Side-chain swaps in a minibinder for Babesia programmed cell death protein 5

The target is programmed cell death protein 5 from Babesia: MDGMDFNAAAQNAQATAQNKQEEEAKRESLMEARRMTLRTLLTVEAQERLNRIAIVKPDKALKIENYLLQTVFAAGRRNKMDDSELKHLIEVMSGGNTSTISNIKVCCIIR

The starting minibinder is: HMSDKELFRYLYSLFQRIIKIIKNGGSKESFERVLRELKRAEKEMNPDTPERFKEFVRLQISFIEKRLKRMDNQ

Computed backbone of the complex, before any changes:
Amino acid sequence: MDGMDFNAAAQNAQATAQNKQEEEAKRESLMEARRMTLRTLLTVEAQERLNRIAIVKPDKALKIENYLLQTVFAAGRRNKMDDSELKHLIEVMSGGNTSTISNIKVCCIIR
Amino acid sequence: HMSDKELFRYLYSLFQRIIKIIKNGGSKESFERVLRELKRAEKEMNPDTPERFKEFVRLQISFIEKRLKRMDNQ
């Protein structure tokens, strides 16, 4: 039995559209909050670097932003992260195995 | 007065409350309560408070005030 008529389907579609509008507003608010926190964490030059990455490789930029927000921002650092620090972070995130090997080598040499 | 570390933890907790209010479809009153706490924190900050923390407070205040103004215009 088809339990829906035209009027019931229209009413359900209208309620669904209203819920989608509310979820879009929440998403937009959360995205604004995300941009706000990144602005307080990064210098202008660092923000520009991240913006350029977001244009070319949006998935990579998302990973970097998530790490910044979850780890670096939460740590409560006193000063903003500058472009040099961000560049180094990105290199470490991109070349994890090589950086790990290099750290082990430095430790052995210091002995 | 709070240390810088205690202050940041407090400001971070207020920010987490803002995010929770947004996710739950929070009321005007919920935003107003956080706004009052943020304004009090801004007034009571030491001059030596890191500029980054002061900016964080100001941006949170601006964010909430924009939300409240939008609610008033509806």

Every structure and binding outcome here is a prediction from modeled complexes of target and binder, not a measurement.

Would Phe56Tyr likely compromise the binder's hold on the target?

Prediction: Yes, likely compromising it. Phe56, in the binder's third helix, rests against target Phe73. Tyrosine keeps that contact and also reaches target Thr40, but its hydroxyl gains no hydrogen bond to the target and may be costly to bury. The starting design remains the running best.

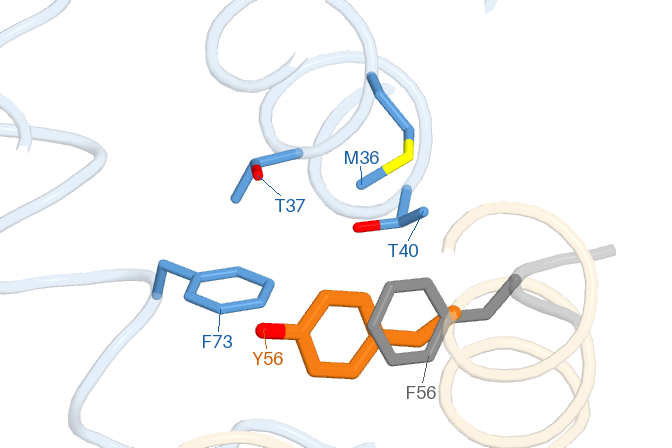
Phe56Tyr near target Thr40 and Phe73, with the old side chain gray, the new one orange and target residues blue. Each close-up shows one of several predicted models, with close polar atoms joined by dashes; the description keeps to bonds found in a majority of the models.

Does Phe63Leu disrupt the binder's association with the target?

Prediction: Yes, severely. Farther along the third helix, Phe63 lies across target Ser29, Glu32 and Ala33. With leucine, no reliable complex emerges. Leucine is hydrophobic too, so the ring's breadth and flatness probably matter here. Phe63 stays.

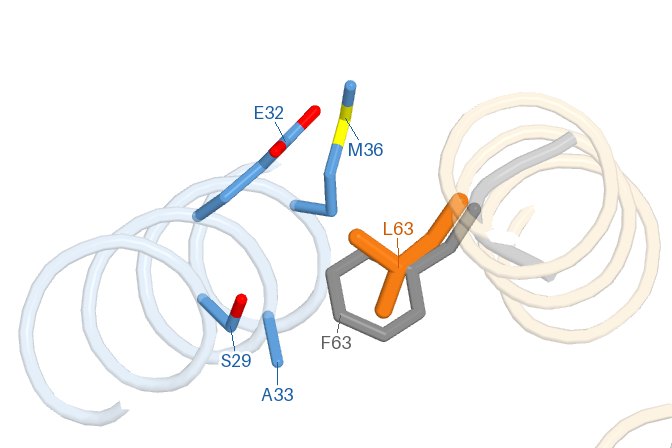
Phe63Leu beside target Ser29, Glu32, Ala33 and Met36.

Judge the Phe8Tyr mutant: does binding to the target drop?

Prediction: Yes, it drops sharply. Phe8, in the binder's first helix, meets target Phe73, Ala74 and Gly76, whereas tyrosine retains only Gly76. Elsewhere some contacts form and others vanish, including binder Lys23's backbone hydrogen bond to target Lys26. The hydroxyl seems to dislodge the ring from its nonpolar patch, and the swap is dropped.

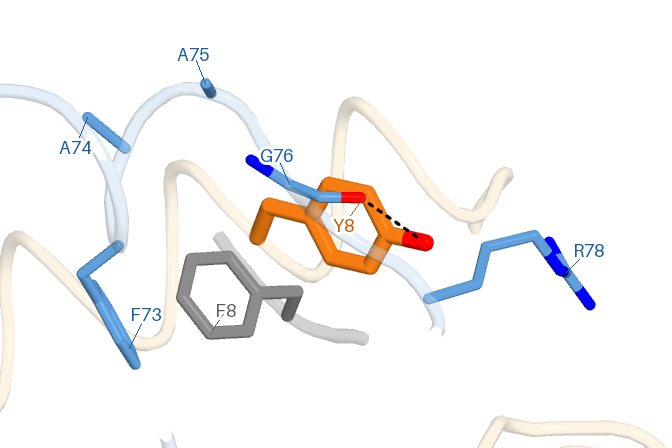
Phe8Tyr near target Phe73, Ala74 and Gly76.

Would Arg52Gln hurt the binder's grip on the target?

Prediction: Yes, it would weaken binding greatly. Arg52, in the third helix, hydrogen bonds to the backbone of target Thr40 and Arg77 and leans on Thr40, Phe73 and Lys80. Glutamine yields no dependable bound structure. It may be unable to place its amide against those backbone groups, so arginine stays.

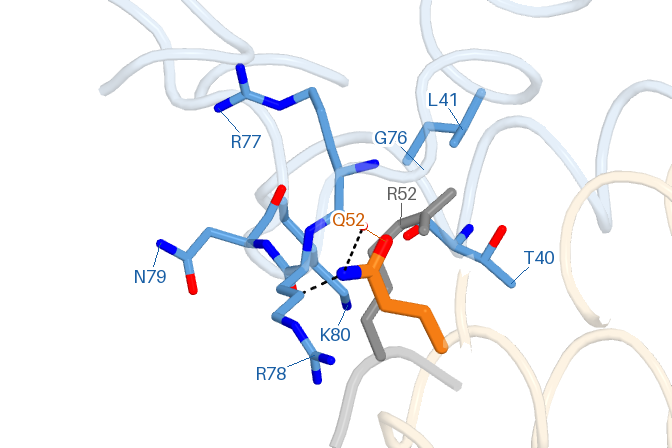
Arg52Gln with target Thr40 and the stretch from Gly76 to Lys80.

Is my colleague right that the Arg52Ser mutant binds more poorly than the running best?

Prediction: Yes, far more poorly. Again the model cannot place the binder with confidence. Serine can hydrogen bond, but it is probably too short to reach the target backbone that arginine engages. The running best is unchanged.

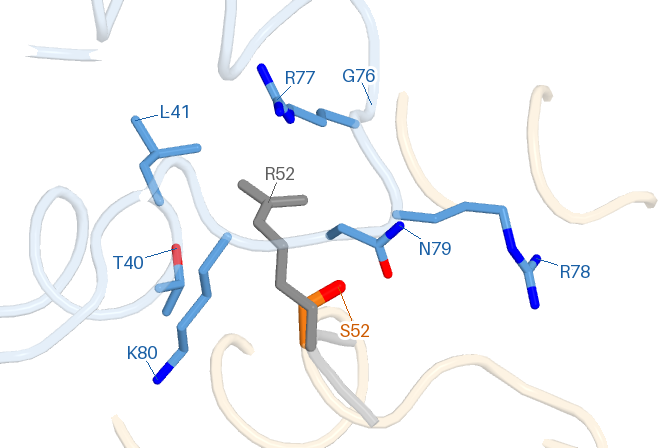
Arg52Ser near target Thr40, Arg77 and Lys80.

Evaluate Phe56Asn: better binder, worse binder, or equivalent?

Prediction: Much worse binder. Where the ring sat against target Phe73, asparagine only grazes Phe73 and Thr40. Binder Phe8 and Arg52 also lose Phe73, and Arg52 loses its hydrogen bond to Thr40, although new contacts appear elsewhere. Taken with the tyrosine mutant, this suggests that position 56 needs bulk without polarity. Phe56 is kept.

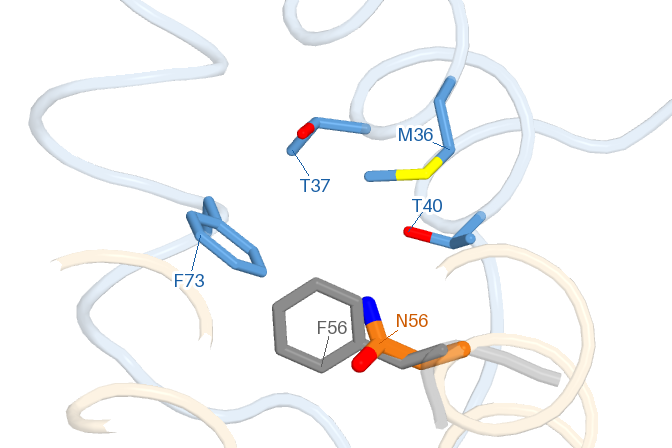
Phe56Asn beside target Met36, Thr40 and Phe73.

Would Leu59Met be likely to loosen the binder's hold?

Prediction: Unlikely; the hold probably stays about the same. Leu59, in the third helix, nestles against target Met36 and Thr40, and methionine does likewise, with some rearrangement of other contacts. A nonpolar chain of similar size appears sufficient. With no clear gain, leucine stays.

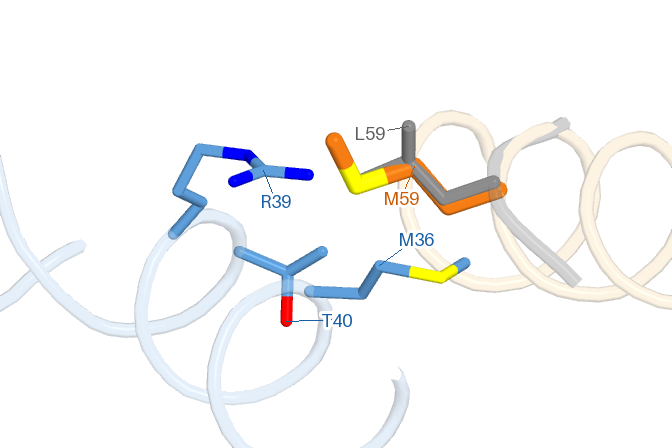
Leu59Met near target Met36, Arg39 and Thr40.

Does Leu59Arg disrupt association with the target?

Prediction: Yes, badly. Leucine's fit against target Met36 and Thr40 gives way to a complex too uncertain to interpret. Unlike methionine, arginine brings a positive charge, which plausibly suits neither this nonpolar contact nor nearby target Arg39. The swap is not kept.

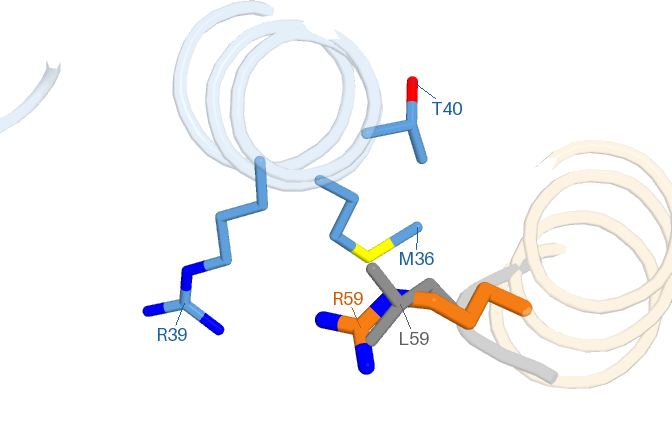
Leu59Arg beside target Met36, Arg39 and Thr40.

Judge the Arg52Asn mutant: does binding drop?

Prediction: No, it climbs. Asparagine gives up arginine's contacts with target Thr40, Phe73 and Lys80, but keeps the hydrogen bond to the Arg77 backbone and now touches Asn79. Binder Asp4 meets target Arg78 and binder Phe56 reaches Thr40, while binder Phe15 loses Thr37.

Since glutamine and serine both fare badly, merely removing a positive charge beside this basic target loop cannot be the explanation. Asparagine may have just the length to set its amide against the loop's backbone. This mutant becomes the running best.

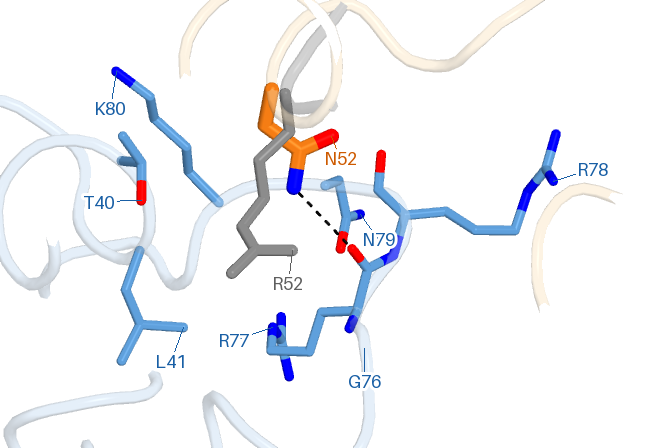
Arg52Asn with target Thr40, Arg77, Arg78, Asn79 and Lys80.

Would adding Phe15Leu hurt the binder's grip?

Prediction: No, it would improve it. Phe15, in the first helix, contacts target Ala33 and Met36, while leucine only brushes Met36, Thr37 and Phe73. Binder Gln60 and Phe63 now reach Met36, though Phe63 leaves Ser29, and binder Asn52 gains target Arg78. Leucine's own contacts do not explain the gain; perhaps the smaller side chain lets its neighbors settle. The running best now carries Arg52Asn/Phe15Leu.

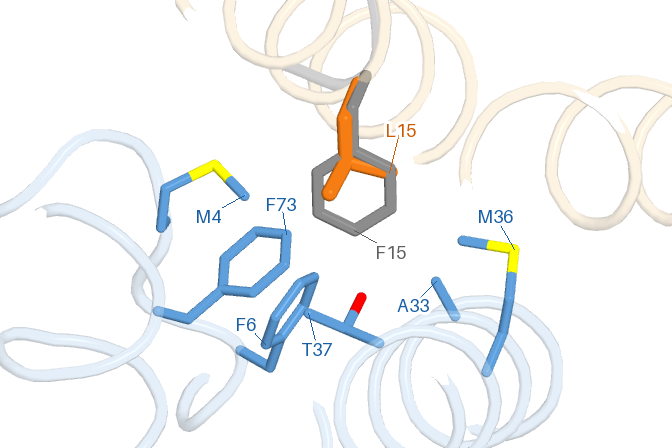
Phe15Leu near target Ala33, Met36, Thr37 and Phe73.

My colleague thinks that Phe56Tyr, on this new background, binds more poorly than the running best. Is that true?

Prediction: Yes, your colleague's view holds. Both rings touch target Thr40 and Phe73, and binder Leu15 even sits more fully against Phe73 in the mutant. The contacts reveal no loss, so the cost of burying a hydroxyl is again only an inference. Phenylalanine stays.

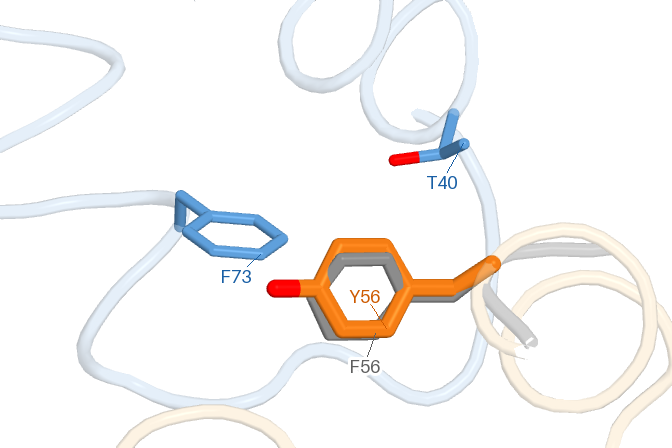
Phe56Tyr beside target Thr40 and Phe73.

Evaluate Phe63Leu on the same background: better, worse, or equivalent?

Prediction: Far worse. Phe63 now covers target Glu32, Ala33 and Met36, and leucine once more leaves the binder without a credible placement. Although the same swap helps at position 15, this site appears to need the full ring, which is retained.

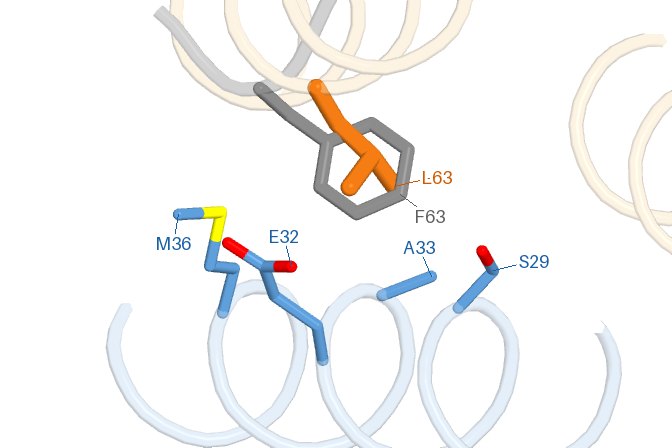
Phe63Leu near target Glu32, Ala33 and Met36.

Would Phe8Asp likely compromise the binder's hold?

Prediction: Yes, likely by a wide margin. No trustworthy complex forms once aspartate replaces the ring against target Phe73, Ala74 and Gly76. A short, charged side chain would cover little of this patch and shed its water reluctantly. As with tyrosine, polarity seems unwelcome, and Phe8 stays.

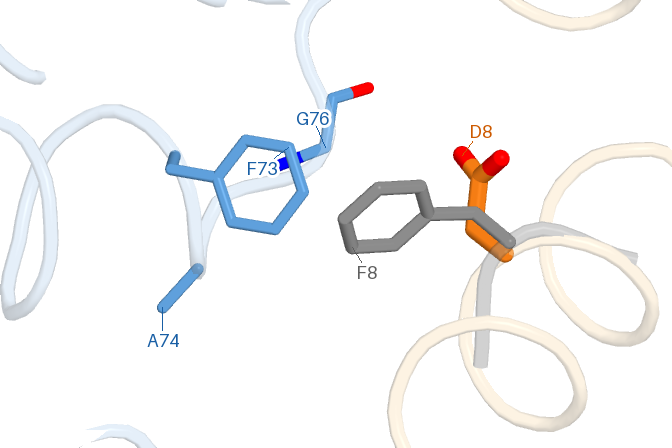
Phe8Asp laid onto the earlier design's pose, with target Phe73, Ala74 and Gly76.

Does Lys23Glu disrupt the binder's association with the target?

Prediction: No, association is essentially unaffected. Lys23, in the first helix, touches target Leu30 and makes a backbone hydrogen bond with target Lys26. Glutamate loses the Leu30 contact but keeps the bond. A backbone interaction can survive a charge reversal, which may explain the tolerance. The running best keeps lysine.

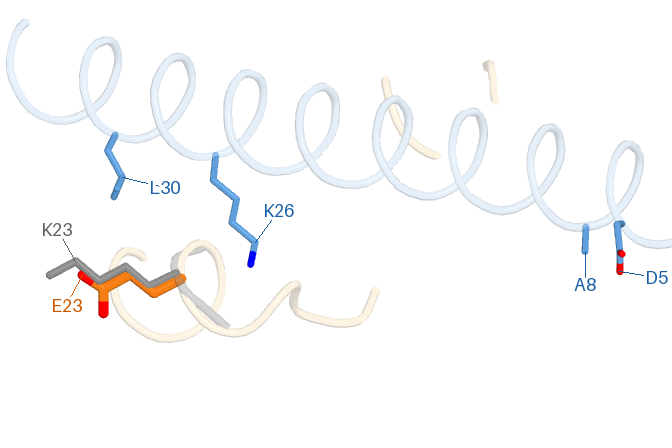
Lys23Glu near target Lys26 and Leu30.

Judge the Gln60Met mutant: does binding to the target drop?

Prediction: No, it holds about steady. Glutamine and methionine both lie against target Met36 from the third helix, though in the mutant binder Ile19 loses target Leu30. Extra hydrophobicity seems to bring no net benefit, and Gln60 remains.

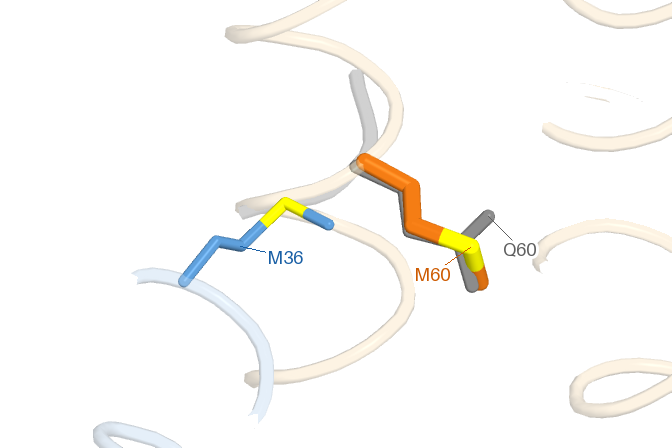
Gln60Met beside target Met36.

Would Arg67Asn hurt the binder's grip on the target?

Prediction: No, binding should hold roughly steady. This third-helix position trades a salt bridge with target Glu32 for a hydrogen bond to target Ser29. The new bond may compensate, and binder Lys66 is also there to pair with Glu32. The swap is not carried forward.

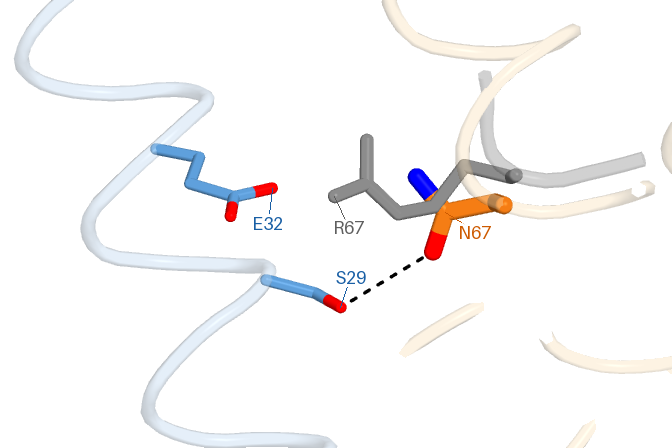
Arg67Asn with target Ser29 and Glu32.

Is it true, as my colleague suspects, that Pro50Ala binds more poorly than the running best?

Prediction: No, binding is comparable. Pro50, in the loop before the binder's third helix, rests on target Arg78, and alanine preserves that contact. Proline's rigid ring thus looks dispensable, but alanine offers no clear advantage, so proline stays.

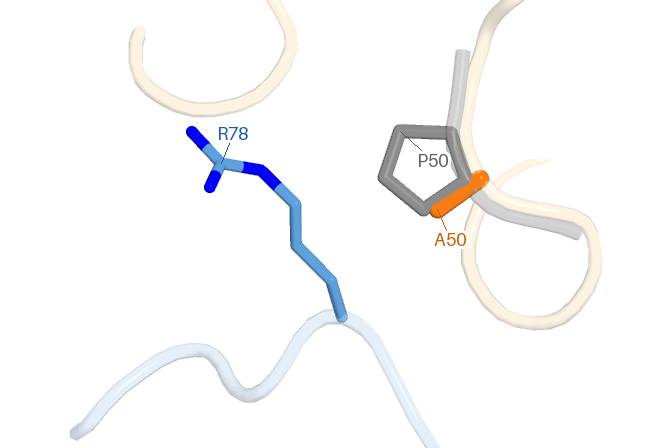
Pro50Ala beside target Arg78.

Evaluate Pro50Val: better binder, worse binder, or equivalent?

Prediction: Much worse binder. With valine in place of the proline that meets target Arg78, the binding arrangement becomes uncertain. Because alanine is tolerated, losing proline is an unlikely cause. Valine's branching next to the backbone may strain the binder's loop or crowd the target's. The swap is discarded.

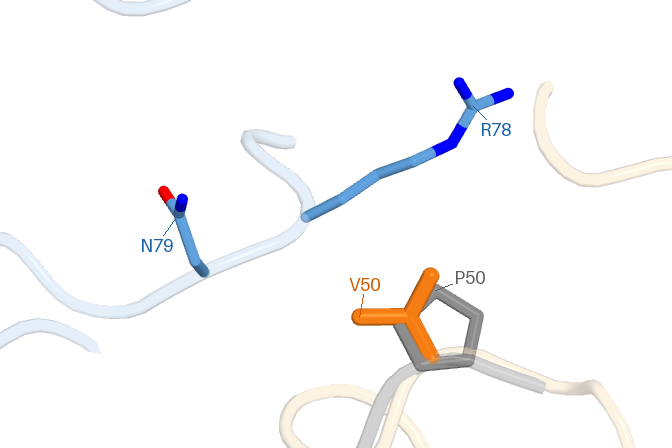
Pro50Val laid onto the earlier design's pose, with target Arg78 and Asn79.

The best design overall carries Phe15Leu/Arg52Asn and is predicted to bind better than the start, with a confidently modeled interface. Its sequence is: HMSDKELFRYLYSLLQRIIKIIKNGGSKESFERVLRELKRAEKEMNPDTPENFKEFVRLQISFIEKRLKRMDNQ

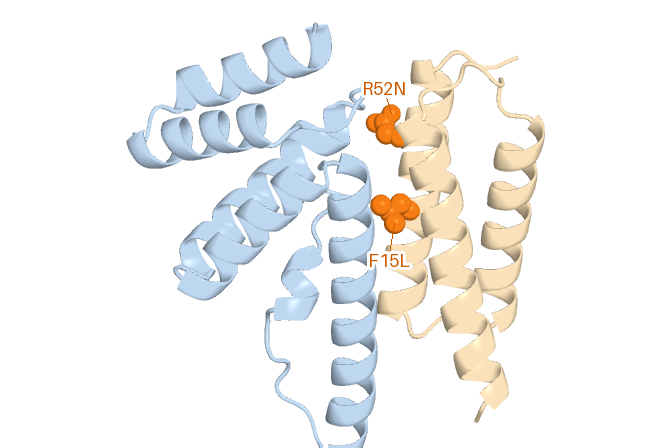
The whole final complex, with the target pale blue, the binder pale orange and the changed side chains, Leu15 and Asn52, as orange spheres.

What does this target want from a binder? The predictions favor phenylalanine at binder positions 8 and 56, around target Phe73, and at 63, over target Glu32, Ala33 and Met36. They favor leucine or methionine at 59, against target Met36 and Thr40, and leucine over phenylalanine at 15. At 52, asparagine hydrogen bonded to the target's Arg77 backbone does best, with proline or alanine nearby at 50.

Binder Tyr12, Ile19, Ile22 and Phe53 supply further packing, and binder Asp4, Glu55, Lys66 and Arg70 pair with oppositely charged target residues, though none of these is tested by a swap. Positions 23, 60 and 67 each tolerate the alternative tried. The predictions argue against polar groups at 8 or 56, even a single hydroxyl, and against leucine at 63, arginine at 59, glutamine or serine at 52, and valine at 50.